User: What surface does this 68-residue minibinder cover on its target, a cupin domain-containing protein from Cyanobacteriota?

Target: MTTQTLRTPKVLAAGEGDSFQMLSHTFTYKVTPEDTRGQWLMYEAADTFGNGAPLHSHPWEETFYILEGELQIQIGKRTCTVKAGDTVYFPEDVTHGFTICSETVRILVIMPAYADGFYREVSDKITSLPPHPEVFQAVAENHNLKLFI

Starting binder: DWIPQKYRNGLKLIYIKTKVEDNNFYAEASSEDGKITESDKKVAESVVKFAAELLEIEGKVEIKYLEN

Predicted complex (target, then binder):
């Protein structure tokens, strides 16, 4: 007879969760890969005007829910501006990028759990800005992320 | 809408804003000091070529350089 253990419930107050720097972004875990037994994760990302992500693609899907602020988004061949309350869904391998056009931004980001490895490795190996191009490119290639740096 | 991005060329930032329109890809490049060197143009061309390939642009790819 096989018995499955229930997953551990979790309640976090505002601002709680383990956090780390990933380039200019402040990344705070809300639901971890461990919480979901390796299925998905959710973090809150925070950053400021003019920062963002250059055009890139990667194998994992990604969803933004905007908590505060505004972003200019490229998704495929489409462009749009999104603000608090809006959702953006980036399917696998879709070309995308964005630029923060408000003073500050806070975003919930939802991804498959395996995507965590990229963000952890960037945080571990890239500790200064601007990033050393060769190191960043190696990390990107290690996770099949296509980006010009 | 144009999407602005910034890229580094050595110690200098290059601003490249891009737009996809009717399967064409347009870019406008400028630098933080108002002058576009040949080195800056090489970076901009590489960025725009990479972006156009990643976006699978089949139409025109055009770059305009903005100087003082």
């Amino acid at each position: 007879m096989t018995t499955q253990t229930l997953r551990t419930p979790k309640v976090l107050a505002a601002g709680e969760g383990d956090s780390f720097q990933m380039l200019s972004h402040t990344f705070t875990y809300k639901v971890t890969p461990e919480d979901t037994r390796g299925q998905w994760l959710m973090y809150e990302a925070a950053d400021t005007f003019g920062n963002g992500a250059p055009l890139h693609s990667h194998p994992w899907e990604e969803t933004f829910y905007i908590l505060e602020g505004e972003l200019q988004i490229q998704i495929g061949k489409r462009t749009c501006t999104v603000k608090a309350g809006d959702t953006v869904y980036f399917p696998e391998d879709v070309t995308h990028g964005f630029t923060i056009c408000s003073e500050t931004v806070r975003i919930l980001v939802i991804m498959p759990a395996y995507a965590d490895g990229f963000y952890r490795e960037v945080s571990d190996k890239i500790t200064s800005l601007p990033p050393h191009p060769e190191v960043f490119q190696a990390v990107a290639e290690n996770h099949n992320l296509k980006l010009f740096i | 809408d144009w999407i602005p991005q910034k890229y580094r060329n050595g110690l200098k930032l290059i601003y490249i804003k891009t737009k996809v329109e009717d399967n064409n890809f347009y870019a406008e490049a400028s630098s933080e000091d108002g002058k576009i060197t040949e080195s800056d143009k090489k970076v901009a061309e590489s960025v725009v070529k990479f972006a156009a390939e990643l976006l699978e642009i089949e139409g025109k790819v055009e770059i305009k350089y903005l100087e003082n």

Expert: It covers target strands around Gln72 and Thr99, and loops bearing Pro54, Leu55, Lys77, Thr95, Pro130 and Phe148, mostly with its first strand and first helix. The structures and binding effects described here are inferred by computation, not measured.

User: What happens in the first round, with binder Asn23 to Gln and Val47 to Tyr?

Expert: The modelled interaction is about the same, so the start remains the running best. Gln23 keeps the hydrogen bond to target Lys77, and Tyr47 lies against target Phe148 as valine does. Binder Tyr7 gains contact with Phe148, while binder Gln5 loses its hydrogen bonds to target Ala53, Phe98 and Thr99.

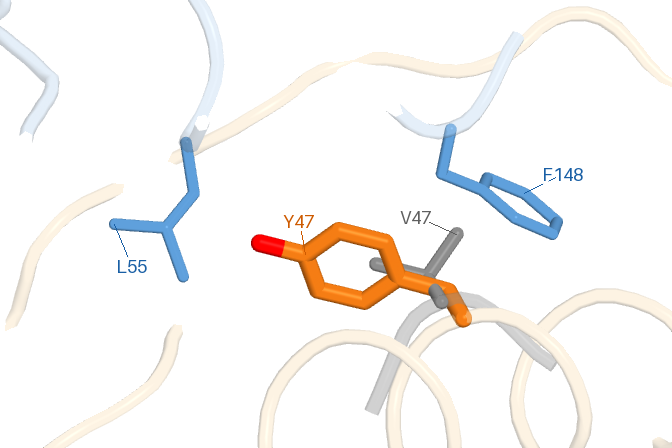
Val47 to Tyr near target Leu55 and Phe148, with the old side chain gray, the new one orange and target residues blue. Dashes in these pictures mark polar contacts in a single prediction; the discussion ignores those that don't recur across predictions.

User: What about binder Glu56 to Trp?

Expert: It is expected to hurt. This loop glutamate only grazes target Lys77, yet the variant cannot be placed reliably. Losing a negative charge near the lysine may matter, as may the added bulk.

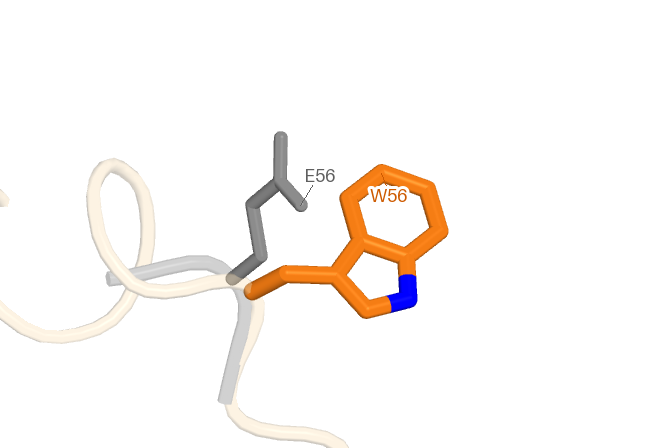
Glu56 to Trp, overlaid on the earlier design's pose, with no target residue close enough to draw.

User: And binder Ile3 to Arg?

Expert: This is expected to be a much weaker binder. Ile3, in the first strand, rests against target Gln72 and Thr79, and with arginine no dependable complex emerges. The site probably prefers a nonpolar side chain to a long, charged one.

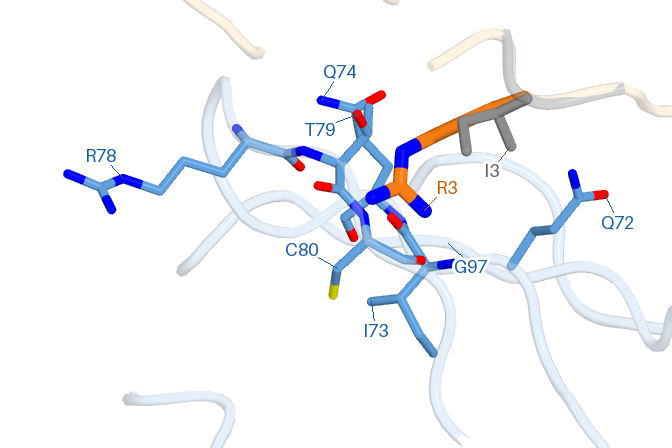
Ile3 to Arg, overlaid on the earlier pose near target Gln72, Gln74 and Thr79.

User: How does binder Glu56 to Asp fare?

Expert: Predicted binding is essentially unchanged, and the start stays the running best. Aspartate likewise grazes target Lys77, while binder Lys6 gains a hydrogen bond to the backbone of target Gly50. Either acidic side chain seems acceptable here.

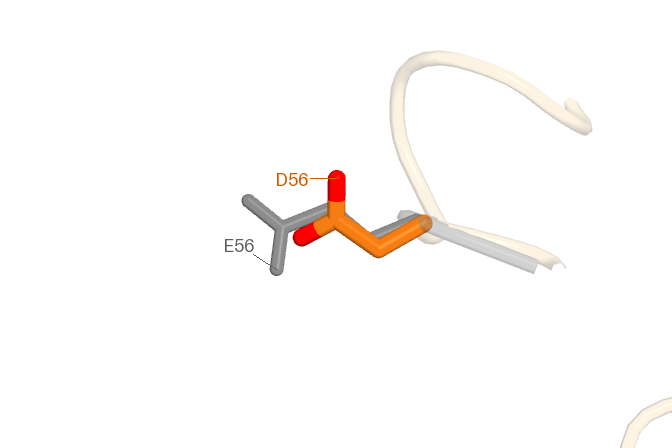
Glu56 to Asp, with no target residue close enough to draw.

User: What about binder Asp1 to Pro with Phe50 to Met?

Expert: The modelled interaction gets weaker. Asp1 only brushes target Thr79, whereas Phe50, on the helix, lies against target Lys146, Leu147 and Phe148. The variant has no trustworthy placement. Losing the flat ring is a plausible cause, but the two substitutions cannot be separated.

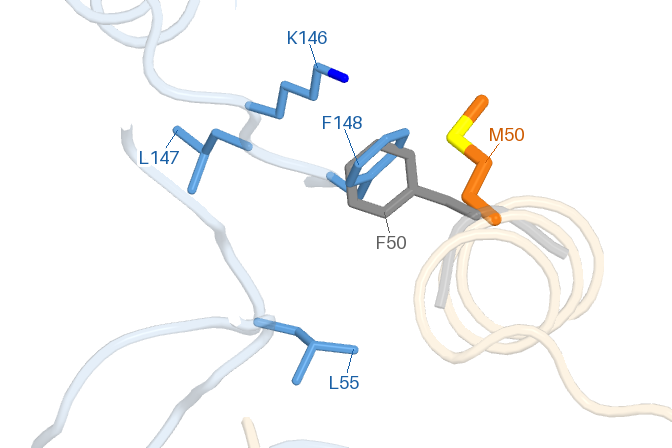
Phe50 to Met near target Lys146, Leu147 and Phe148.

User: And binder Gln5 to Lys?

Expert: It is expected to hurt badly. Gln5, in the first strand, touches target Pro54 and hydrogen-bonds to Thr99 and the backbones of Ala53 and Phe98. With lysine, the binder's position is uncertain. Those bonds vanish in the first round without a net cost, so the likelier trouble is a longer, charged side chain in this spot.

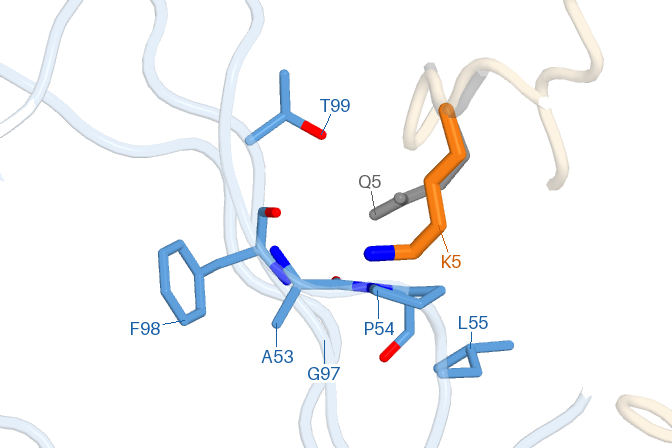
Gln5 to Lys, overlaid on the earlier pose near target Ala53, Pro54, Phe98 and Thr99.

User: What does binder Val20 to Ser do?

Expert: The modelled interaction gets much weaker. Val20, in the second strand, leans on target Lys77, and the serine variant finds no reliable fit. A small hydroxyl group probably cannot replace valine's nonpolar contact with the lysine's carbon chain.

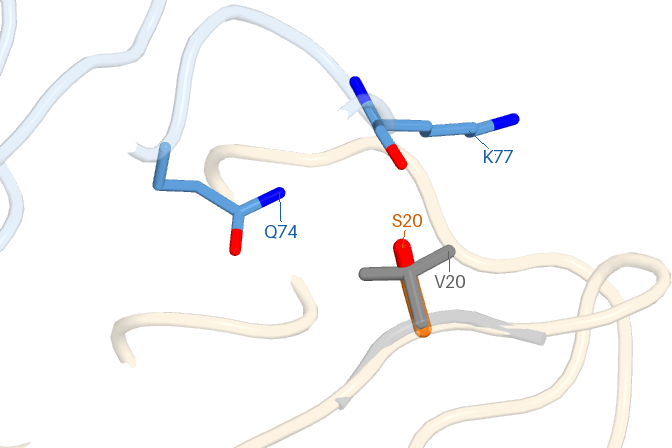
Val20 to Ser, overlaid on the earlier pose near target Gln74 and Lys77.

User: And binder Ile3 to Phe?

Expert: This is expected to be a much stronger binder, and it becomes the running best. The ring keeps contact with target Gln72, leaves Thr79, and reaches Leu55, Ile73, Gln74, Gly97 and Phe98. It appears to cover the strand surface more fully than isoleucine can. Nearby, binder Pro4 meets target Gln72, and binder Gln5 trades its earlier hydrogen bonds for one to the backbone of target Leu55.

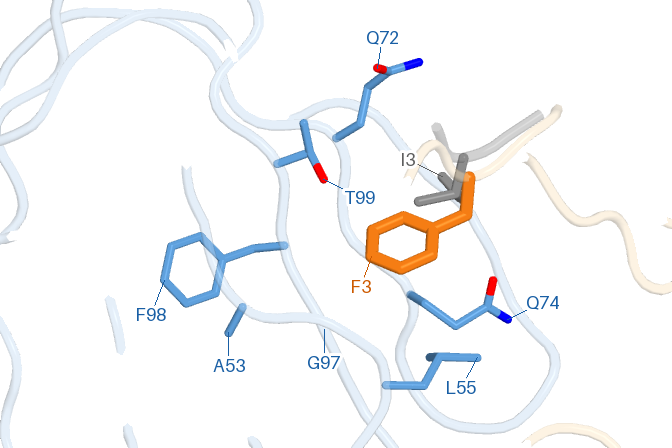
Ile3 to Phe near target Leu55, Gln72, Gln74 and Phe98.

User: What about binder Phe3 to His?

Expert: A much weaker binder is expected. Phenylalanine's broad contact with the target strands gives way to an uncertain placement. Histidine is aromatic too, but smaller and more polar, which suggests that the site needs hydrophobic surface as well as flatness.

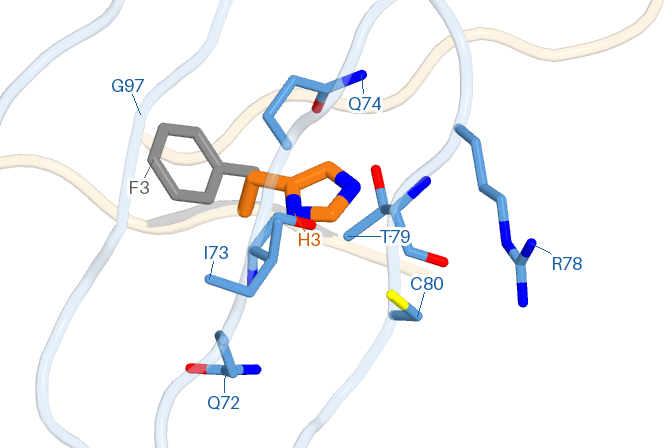
Phe3 to His, overlaid on the earlier pose near target Gln72, Ile73 and Gln74.

User: How does the round with binder Lys6 to Ser and Thr18 to Tyr go?

Expert: The pair is expected to hurt greatly. Serine loses the first-strand lysine's hydrogen bonds to target Asn51 and the backbone of Gly50. In the second strand, Thr18 has no lasting contact, and tyrosine only skims target Leu55 and Gln74. Binder Phe3 also loses touch with target Leu55 and Gln72. Either substitution could be responsible.

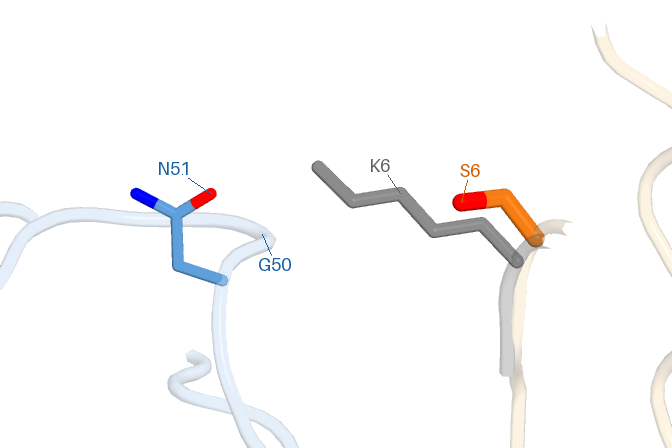
Lys6 to Ser near target Gly50 and Asn51.

User: And binder Leu54 to Tyr?

Expert: The modelled interaction gets far weaker. This helix leucine sits against target His56, Thr95 and Lys146, and its backbone hydrogen-bonds to Thr95. Tyrosine reaches target Leu55 and Phe148 and bonds to Ser57, but gives up Lys146 and the Thr95 bond. Binder Phe3 also loses target Gln72 and Ile73, so the larger ring may shift the binder enough to outweigh its new contacts.

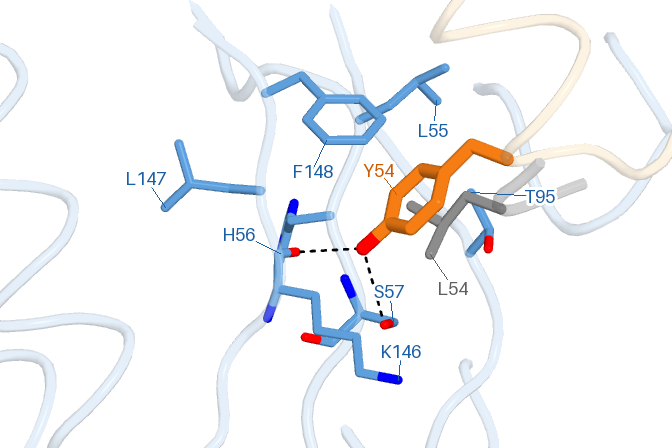
Leu54 to Tyr near target His56, Ser57, Thr95 and Lys146.

User: What about binder Asn23 to Asp with Ala51 to Asn?

Expert: Together they are expected to help, and both join Phe3 in the running best. In the loop, Asp23 turns a hydrogen bond with target Lys77 into a salt bridge. On the helix, Asn51 settles against target Leu55, which alanine hardly reaches. The backbone of binder Glu56 also gains a hydrogen bond to Lys77. Charge pairing and closer packing may both contribute, but neither substitution is tested alone.

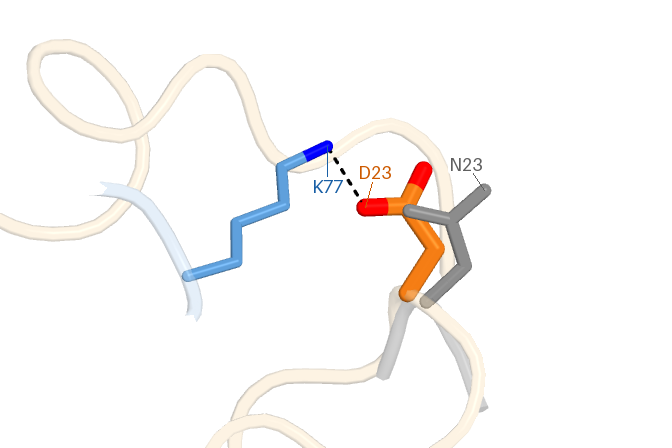
Asn23 to Asp beside target Lys77.

User: And the binder's own Leu55 to Ser?

Expert: That is expected to be a much weaker binder. This helix leucine nestles against target Leu55, Gly76 and Thr95, and with serine no convincing arrangement appears. Serine is probably too small and polar to fill that space.

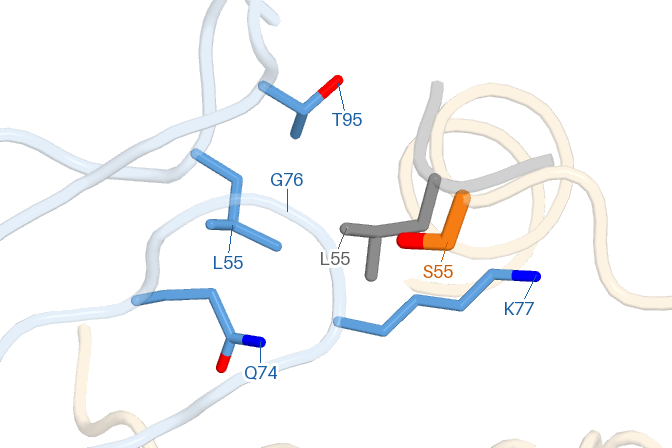
Binder Leu55 to Ser, overlaid on the earlier pose near target Leu55, Gly76 and Thr95.

User: What does binder Arg8 to Phe do?

Expert: The modelled interaction gets stronger, and Phe8 enters the running best. Arginine, in the first strand, touches target Pro130, while phenylalanine spans Pro130 and Pro131. Binder Leu11 now meets Pro130 too. Aromatic rings stack well against prolines, which may explain the gain.

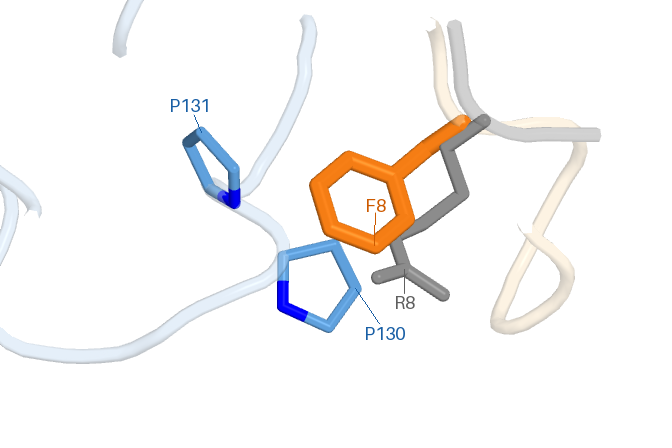
Arg8 to Phe beside target Pro130 and Pro131.

User: How about binder Trp2 to Thr with Phe50 to Ile?

Expert: They are expected to hurt severely. Thr2 loses the backbone hydrogen bond that Trp2 makes to target Gln72. Ile50 keeps target Phe148 but lets go of Lys146 and Leu147. Both rounds that replace Phe50 fare worse, hinting that its ring matters, though each includes another substitution.

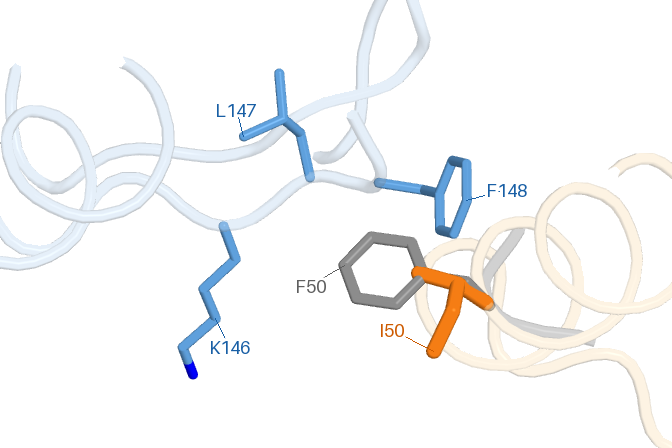
Phe50 to Ile near target Lys146, Leu147 and Phe148.

User: And binder Tyr7 to Phe with Leu54 to Ala?

Expert: A weaker binder is expected, so neither is kept. The first-strand ring at position 7 moves from target Pro54 and Phe148 to Ile149. Ala54 touches target Phe148 but loses His56, Thr95 and Lys146. Alanine may leave a gap, although the change at position 7 could also account for the result.

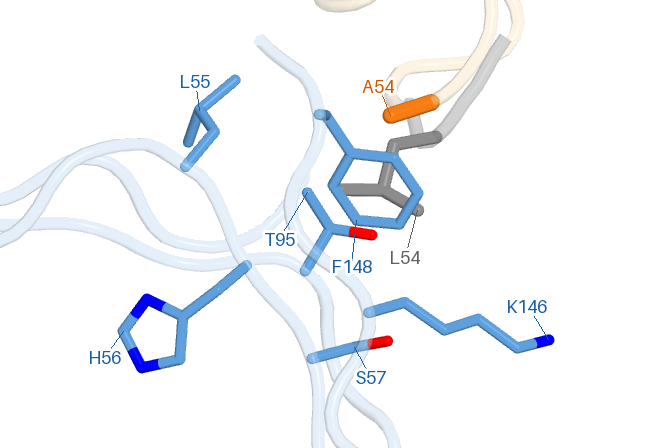
Leu54 to Ala near target His56, Thr95, Lys146 and Phe148.

User: Which design ranks highest overall?

Expert: The one carrying Ile3 to Phe, Arg8 to Phe, Asn23 to Asp and Ala51 to Asn. It is expected to be a much stronger binder than the start, and its interface is predicted with confidence.

Final binder: DWFPQKYFNGLKLIYIKTKVEDDNFYAEASSEDGKITESDKKVAESVVKFNAELLEIEGKVEIKYLEN

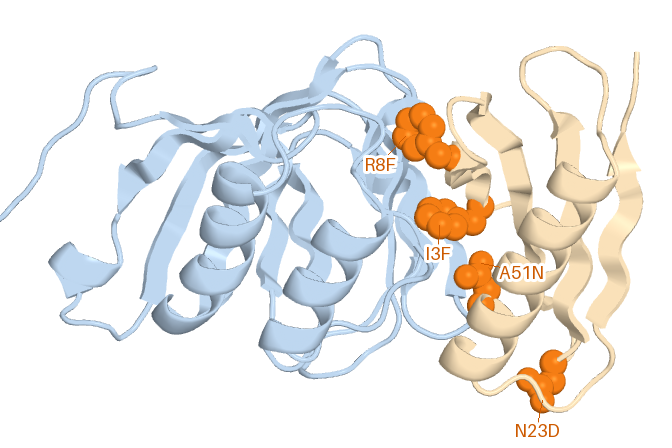
The whole final complex, with the target pale blue, the binder pale orange and side chains that differ from the start as orange spheres.

User: What does this target want from a binder?

Expert: Along the binder's first strand, the predictions favor phenylalanine at position 3, against the target strands around Gln72 and Phe98, and at position 8, over target Pro130 and Pro131. On the helix they favor leucines at 54 and 55 beside target Thr95, and probably phenylalanine at 50 against the Phe148 loop. Around target Lys77 they favor nonpolar valine at 20 and an acidic residue at 56. Binder Asp23 and Asn51 are supported as a pair.

They argue against arginine or histidine at binder position 3, lysine in place of Gln5, serine at 20 or 55, and a bulky tyrosine at 54 or tryptophan at 56.